# Mutating a minibinder against prefoldin subunit 4

Target, prefoldin subunit 4 from Arachis: MEVTWEDQQNINKFGRLNNRFHKLEDEFKIAKETNDNLEDASNELILTDEDVVRFQIGEVFAHVPKHKVENRIENIKEVTSQKLTKLEGEKQFVVAQMVELI

Starting minibinder, 93 residues: PSLMARLFASARRAKTTKGRRRVRKVLKSFFSFLKSIFEFRKERREREDEREVEEIEELLEEIEEMLQNGDDDPFDILRKMEQIVSYFKRRSQ

A model of the two together, with the target as the first chain:
Amino acid sequence: MEVTWEDQQNINKFGRLNNRFHKLEDEFKIAKETNDNLEDASNELILTDEDVVRFQIGEVFAHVPKHKVENRIENIKEVTSQKLTKLEGEKQFVVAQMVELI
Amino acid sequence: PSLMARLFASARRAKTTKGRRRVRKVLKSFFSFLKSIFEFRKERREREDEREVEEIEELLEEIEEMLQNGDDDPFDILRKMEQIVSYFKRRSQ
Repeated sequence: MEVTWEDQQNINKFGRLNNRFHKLEDEFKIAKETNDNLEDASNELILTDEDVVRFQIGEVFAHVPKHKVENRIENIKEVTSQKLTKLEGEKQFVVAQMVELI
Repeated sequence: PSLMARLFASARRAKTTKGRRRVRKVLKSFFSFLKSIFEFRKERREREDEREVEEIEELLEEIEEMLQNGDDDPFDILRKMEQIVSYFKRRSQ
């Protein structure tokens, strides 16, 4: 048998680490896209001169003070930015493990 | 033993066409692993190491072509992979 049991165990470790890395990359891309979309929404909101804006939830509109929408966007952006920082650190850790294994 | 040593040993043990095909699948998986490390580090680094980055990019392209062709010697693939591993190990310090 050309591939031994020990070889297969190492291949399985590589697979798990590579899958972990790509899962983290996918989560990072989603979070980055969320932040970009929120930035776009914030910029559009800045261009509005009205103090009350229409906020759509599914098929329903509600009139909400502009500053409340701005605050919600900024809170979500902050949480998402913290997630991006954590994911970057996790990616760095996984890559360090990958380099140690090779 | 190191992963490179184990991969070289696996290639030496592969005597049949079926065995060599199995080793080639392992090399394709390991190639994906090396690409992940390289792309992550490339994105983080400034351009001060552009010459070495270009050399590694050329090696990755050569390995990819060799894996697609099917006739290339796995030892030639492994020697090129060893150069990439050595590069990663130097950059760890």

The site is mostly helical. Near the target's N-terminus lie acidic E6 and D7, followed by I11, F14, N18, F21 and H22. The C-terminal stretch contributes K91, Q92, V95, M98, V99 and I102. The binder meets these surfaces with its helices 1, 2 and 4.

All structures and binding effects described here are computed, and none has been checked by experiment. Each design mutates the reference, meaning the best binder so far, and is compared with it.

## S10N

Binder S10, in helix 1, hydrogen-bonds to target D7. What happens when it becomes asparagine?

Predicted binding is essentially unchanged, so the starting binder remains the reference. The asparagine only grazes target V3 and D7, which suggests that the serine's hydrogen bond is dispensable.

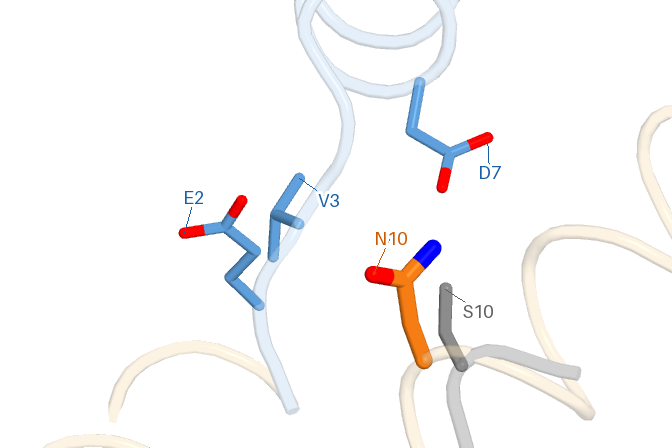
S10N beside target E2, V3 and D7, with the old side chain gray, the new one orange and target residues blue. The close-ups each come from a single predicted structure, whose polar contacts are dashed; a bond that most other predictions lack is treated as absent in the text.

## R6D

Binder R6, in helix 1, forms salt bridges with target E6 and D7. How does reversing its charge affect the design?

R6D is computed to be favorable and becomes the reference. The aspartate has no lasting contact with the target, and binder R22 also loses touch with target V3. The contacts do not explain the gain, but they show that a modeled salt bridge need not be worth keeping.

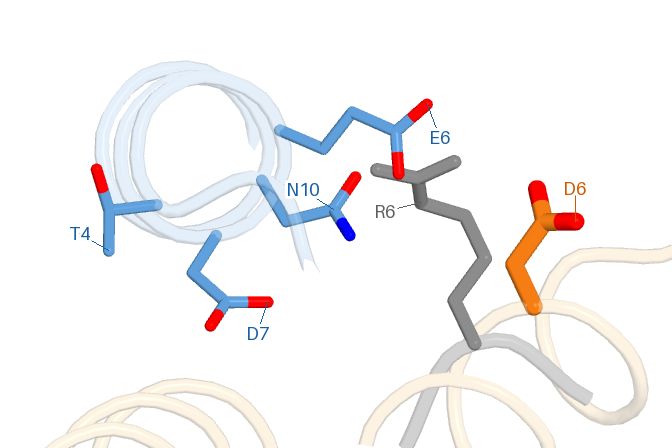
R6D with target T4, E6, D7 and N10.

## L7T + S36M

Binder L7, in helix 1, has no regular target partner. S36, in helix 2, hydrogen-bonds to target N18 and H22 and rests against F21. What follows from threonine at 7 and methionine at 36?

The pair gives a poorer predicted binder and is dropped. Methionine touches target F21 and M98 but gives up the serine's hydrogen bonds, and the bond from binder S32 to target N18 also goes. Losing the hydroxyl is a plausible cause, though L7T, still without target contacts, could disturb the binder's own fold.

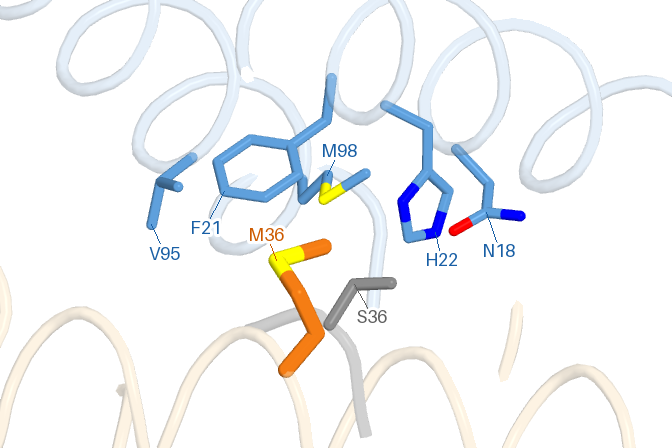
S36M with target N18, F21, H22, V95 and M98.

## F40W

Binder F40, in helix 2, sits among target F21, K91, Q92 and V95. How does the larger ring system of tryptophan fare?

This mutation is computed to be unfavorable and is not kept. Tryptophan gains a hydrogen bond to target E88 and retains K91, Q92 and V95, but leaves F21. Contacts also shift farther along the binder, so the added bulk may keep the helix from seating as before.

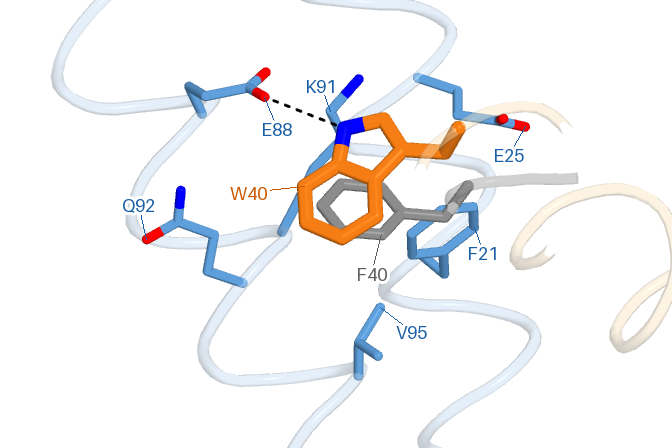
F40W with target F21, E25, E88, K91, Q92 and V95.

## F40L

What if binder F40, with its contacts to target F21, K91, Q92 and V95, becomes the smaller leucine?

The result is a much poorer predicted binder, and phenylalanine stays. Leucine touches only target F21, and binder S32 and S36 lose their hydrogen bonds to target N18. Hydrophobicity alone seems insufficient: the side chain probably has to span the gap between the two target helices.

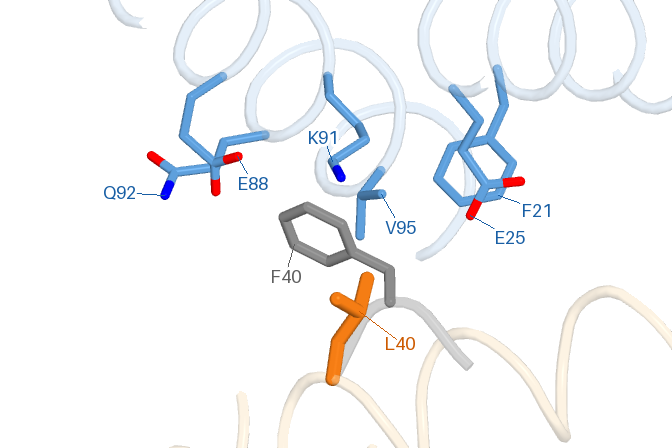
F40L with target F21, E25, E88, K91, Q92 and V95.

## L3F

In the reference, binder L3 of helix 1 lies against target N10, F14 and I102. What does an aromatic ring do here?

L3F is computed to be unfavorable and is set aside. Phenylalanine meets the same target residues, while binder F88 loses contact with target I102. A rigid ring may crowd the binder side chains gathered around that isoleucine.

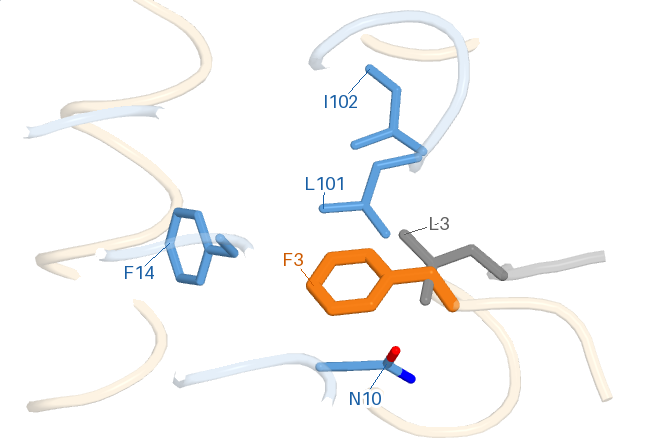
L3F with target N10, F14, L101 and I102.

## L3M

Binder L3 still touches target N10, F14 and I102. How does methionine compare?

It makes a better predicted binder, so the reference now carries L3M + R6D. Methionine keeps leucine's partners and adds target L101. Elsewhere, binder K25 reaches target I11 and binder I37 reaches target I102. A long, flexible chain probably adapts to this patch more readily than branched leucine or rigid phenylalanine.

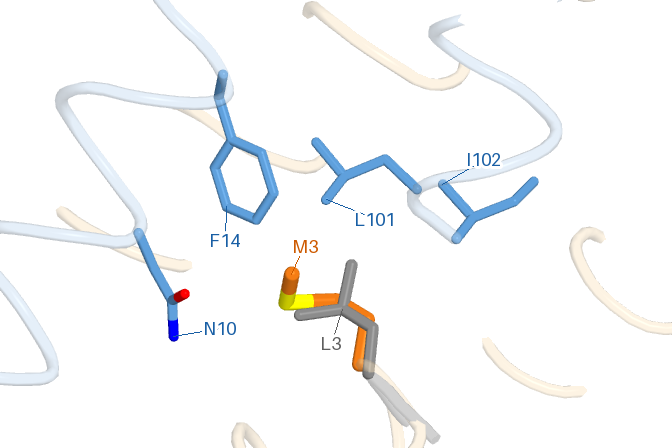
L3M with target N10, F14, L101 and I102.

## F33K + F40L

In helix 2, binder F33 nestles among target F14, L17, M98, L101 and I102, while F40 contacts target F21, K91, Q92 and V95. What comes of replacing these rings with lysine and leucine?

The combination is computed to be strongly unfavorable and is discarded. The binder's placement is too uncertain to assign new contacts. A charge would be expected to suit the hydrophobic patch around position 33 poorly, but F40L is already very costly in an earlier design, so the share due to F33K is unknown.

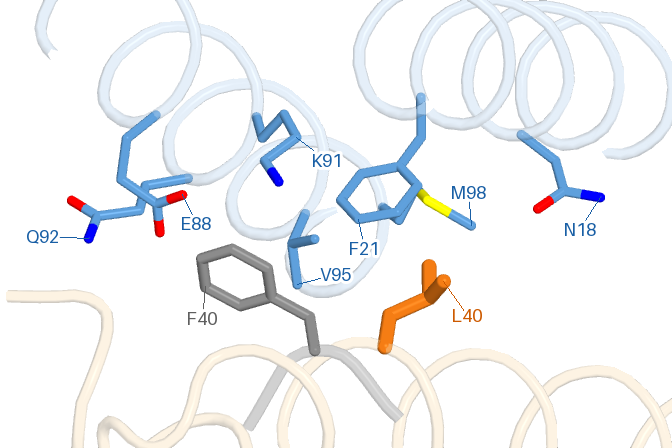
F40L with target N18, F21, E88, K91, Q92, V95 and M98.

## S10R

Binder S10 hydrogen-bonds to the acidic target D7. What is the effect of a positively charged arginine in its place?

The design is a poorer predicted binder, leaving the reference as it is. Arginine forms no salt bridge and instead lies against target V3 and I11. Binder K25 and V26 both lose target I11, and V26 also loses target D7. Since asparagine is tolerated without the hydrogen bond, arginine's bulk is the likelier problem.

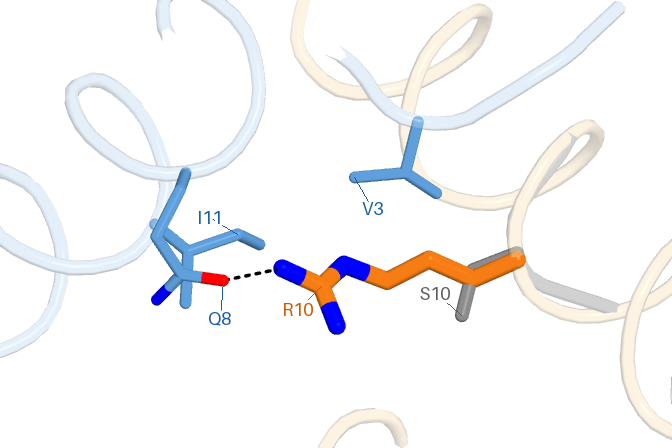
S10R with target V3, Q8 and I11, the old binder overlaid on the new pose.

## V26E

Binder V26, in helix 2, contacts target D7 and I11. What happens with glutamate there?

V26E is computed to be highly unfavorable, and valine is retained. Glutamate merely brushes target V3 and I11, while binder S10 loses its bond to target D7 and binder F33 leaves target L17. A carboxylate probably fits badly between a hydrophobic isoleucine and another acid.

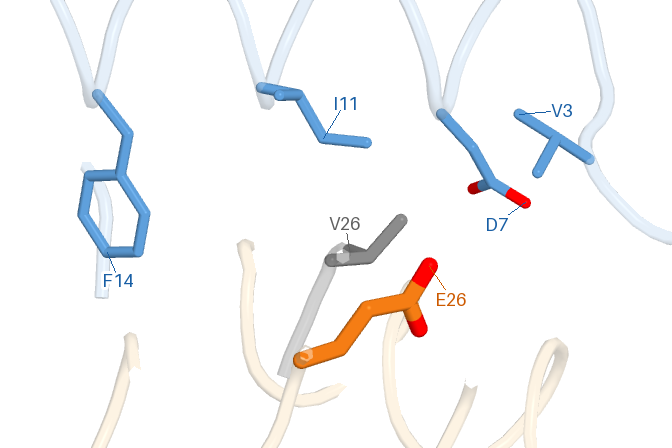
V26E with target V3, D7, I11 and F14.

## F40E

The partners of binder F40 are target F21, Q92, V95 and the positively charged K91. How does glutamate perform among them?

It yields a far poorer predicted binder and is not adopted. Glutamate does form a salt bridge with target K91 and still touches F21 and V95, though it loses Q92. The charge pair apparently cannot replace the broad nonpolar face of a ring.

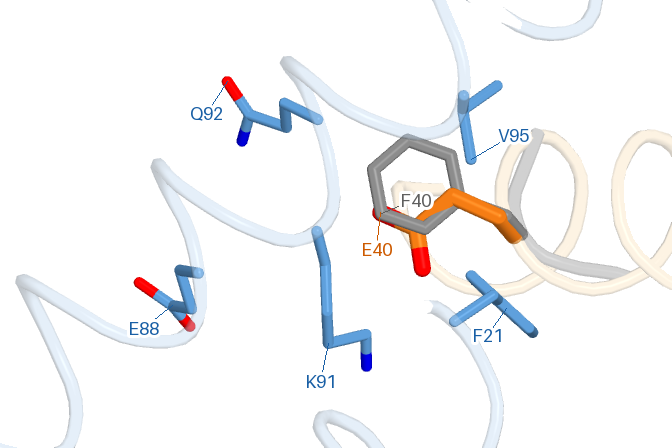
F40E with target F21, E88, K91, Q92 and V95.

## K25S + Q93E

Binder K25, in helix 2, leans on target I11, whereas Q93, at the binder's C-terminus, has no consistent target contact. What do serine at 25 and glutamate at 93 do together?

The pair is computed to be unfavorable, so neither is carried forward. Serine hardly reaches target I11, the glutamate stays out of contact, and binder I37 loses target I102. Lysine's hydrocarbon stem may provide useful cover for I11, but the two mutations are not tested separately.

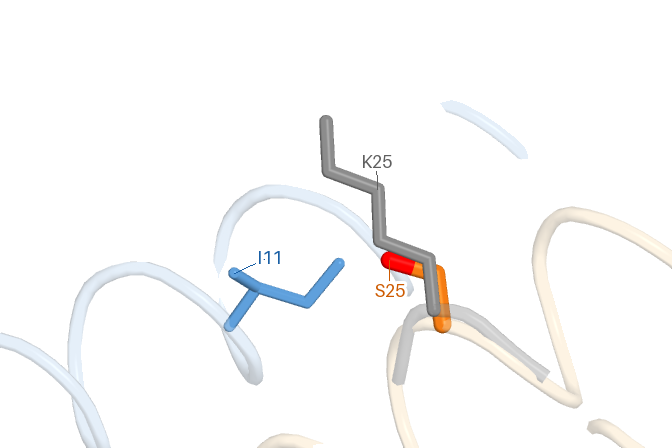
K25S with target I11.

## V26I + L34M

In helix 2, binder V26 touches target D7 and I11, and binder L34 touches target I102. What results from two conservative swaps, to isoleucine and methionine?

A poorer predicted binder results, and the reference stands. Isoleucine keeps valine's partners, but methionine has no stable target contact. Binder I37 also loses target I102, and binder K25 loses target I11. New backbone hydrogen bonds to target E2 evidently do not compensate. Looser packing around I102 may contribute, though either mutation could be responsible.

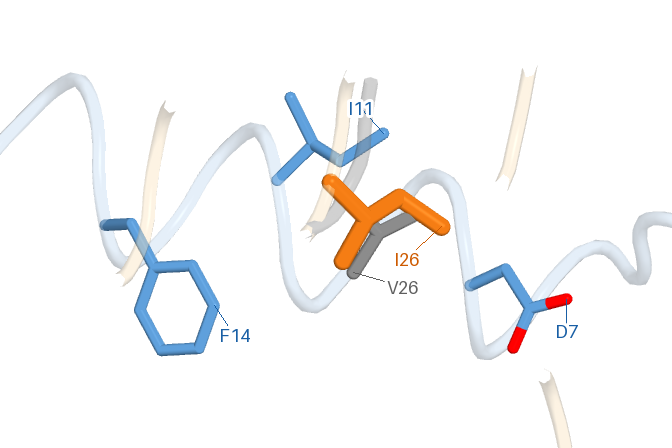
V26I with target D7, I11 and F14.

## R13K + K89E

Binder R13, in helix 1, contacts target V3 and forms a salt bridge with target E6. Binder K89, in helix 4, lies against target I102. How does the design respond to lysine at 13 and glutamate at 89?

This pair is computed to be very unfavorable and is left behind. Neither new residue holds a target contact. Lysine may lack arginine's reach, and glutamate may be repelled by the target's C-terminal carboxylate at I102. The cost cannot be divided between them.

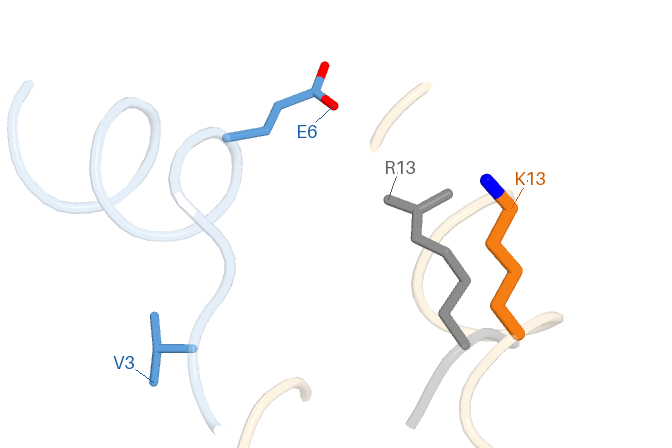
R13K with target V3 and E6.

## L34Y

Binder L34 is among the side chains around target I102. What does tyrosine change?

L34Y is a much poorer predicted binder, so leucine remains. Tyrosine still touches target I102, but the binder shifts position: its M3 loses target I102, its K25 loses target I11 and its V26 loses target D7. The ring is probably too large to fit without displacing other parts of the interface.

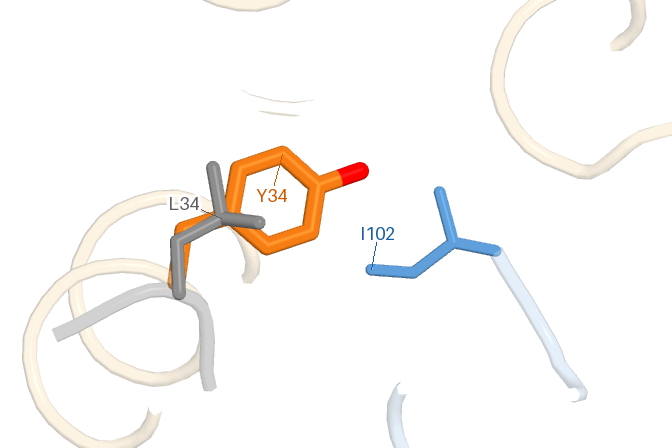
L34Y with target I102.

## S36T + F40Y

Binder S36 hydrogen-bonds to target N18 and H22 and touches F21. One helical turn away, binder F40 meets target F21, K91, Q92 and V95. What is the effect of threonine at 36 and tyrosine at 40?

Together they are computed to be favorable, and this design becomes the reference. Threonine keeps serine's contacts and adds target M98. Tyrosine keeps phenylalanine's contacts and hydrogen-bonds to target E88, which tryptophan does only while losing F21. Each seems to extend an existing fit, though neither can be credited alone.

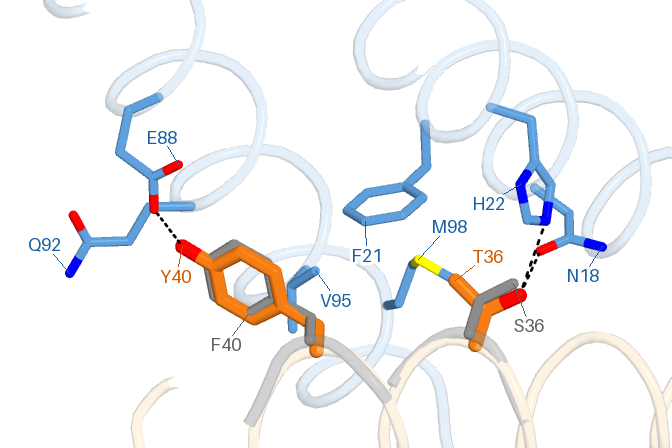
S36T + F40Y with target N18, F21, H22, E88, Q92, V95 and M98.

## L3M + R6D + S36T + F40Y

The best design overall carries these four mutations. It is a far better predicted binder than the starting sequence, and its interface is modeled with confidence.

Final sequence: PSMMADLFASARRAKTTKGRRRVRKVLKSFFSFLKTIFEYRKERREREDEREVEEIEELLEEIEEMLQNGDDDPFDILRKMEQIVSYFKRRSQ

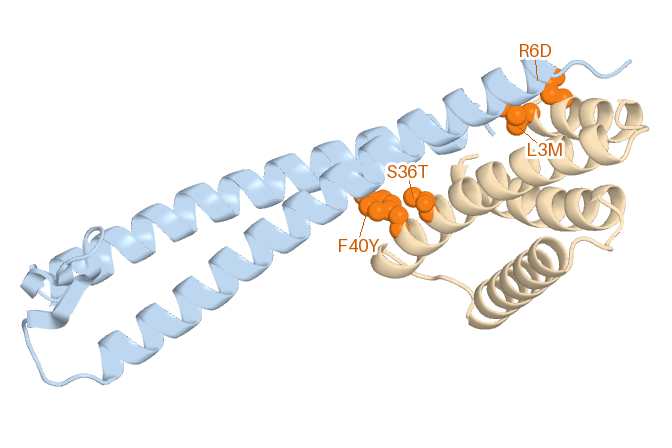
The final complex, with the target pale blue, the binder pale orange and the mutated side chains as orange spheres.

## What this target wants from a binder

The predictions favor an interface carried by binder helix 2. Position 40 does best with a single aromatic ring bridging target F21 and V95, and leucine, glutamate and tryptophan all fall short. Tyrosine there, paired with threonine at 36, is the preferred combination, offering hydrogen bonds to target E88, N18 and H22.

The hydrophobic patch around target F14, M98 and I102 is covered by binder M3, F30, F33, L34 and I37, with V85, F88 and K89 joining from helix 4. The models prefer flexible methionine at 3 and disfavor rings at 3 and 34. Near target I11, they favor small, nonpolar valine at 26 over glutamate and a compact polar residue at 10 over arginine. Keeping binder R13, K25, F33 and K89 is prudent, although each is changed only alongside another mutation.

Charge pairing alone is a poor guide to predicted binding here: aspartate beats a salt-bridging arginine at binder position 6, and a new salt bridge does not rescue glutamate at 40. The predictions mostly favor small extensions that preserve the existing packing.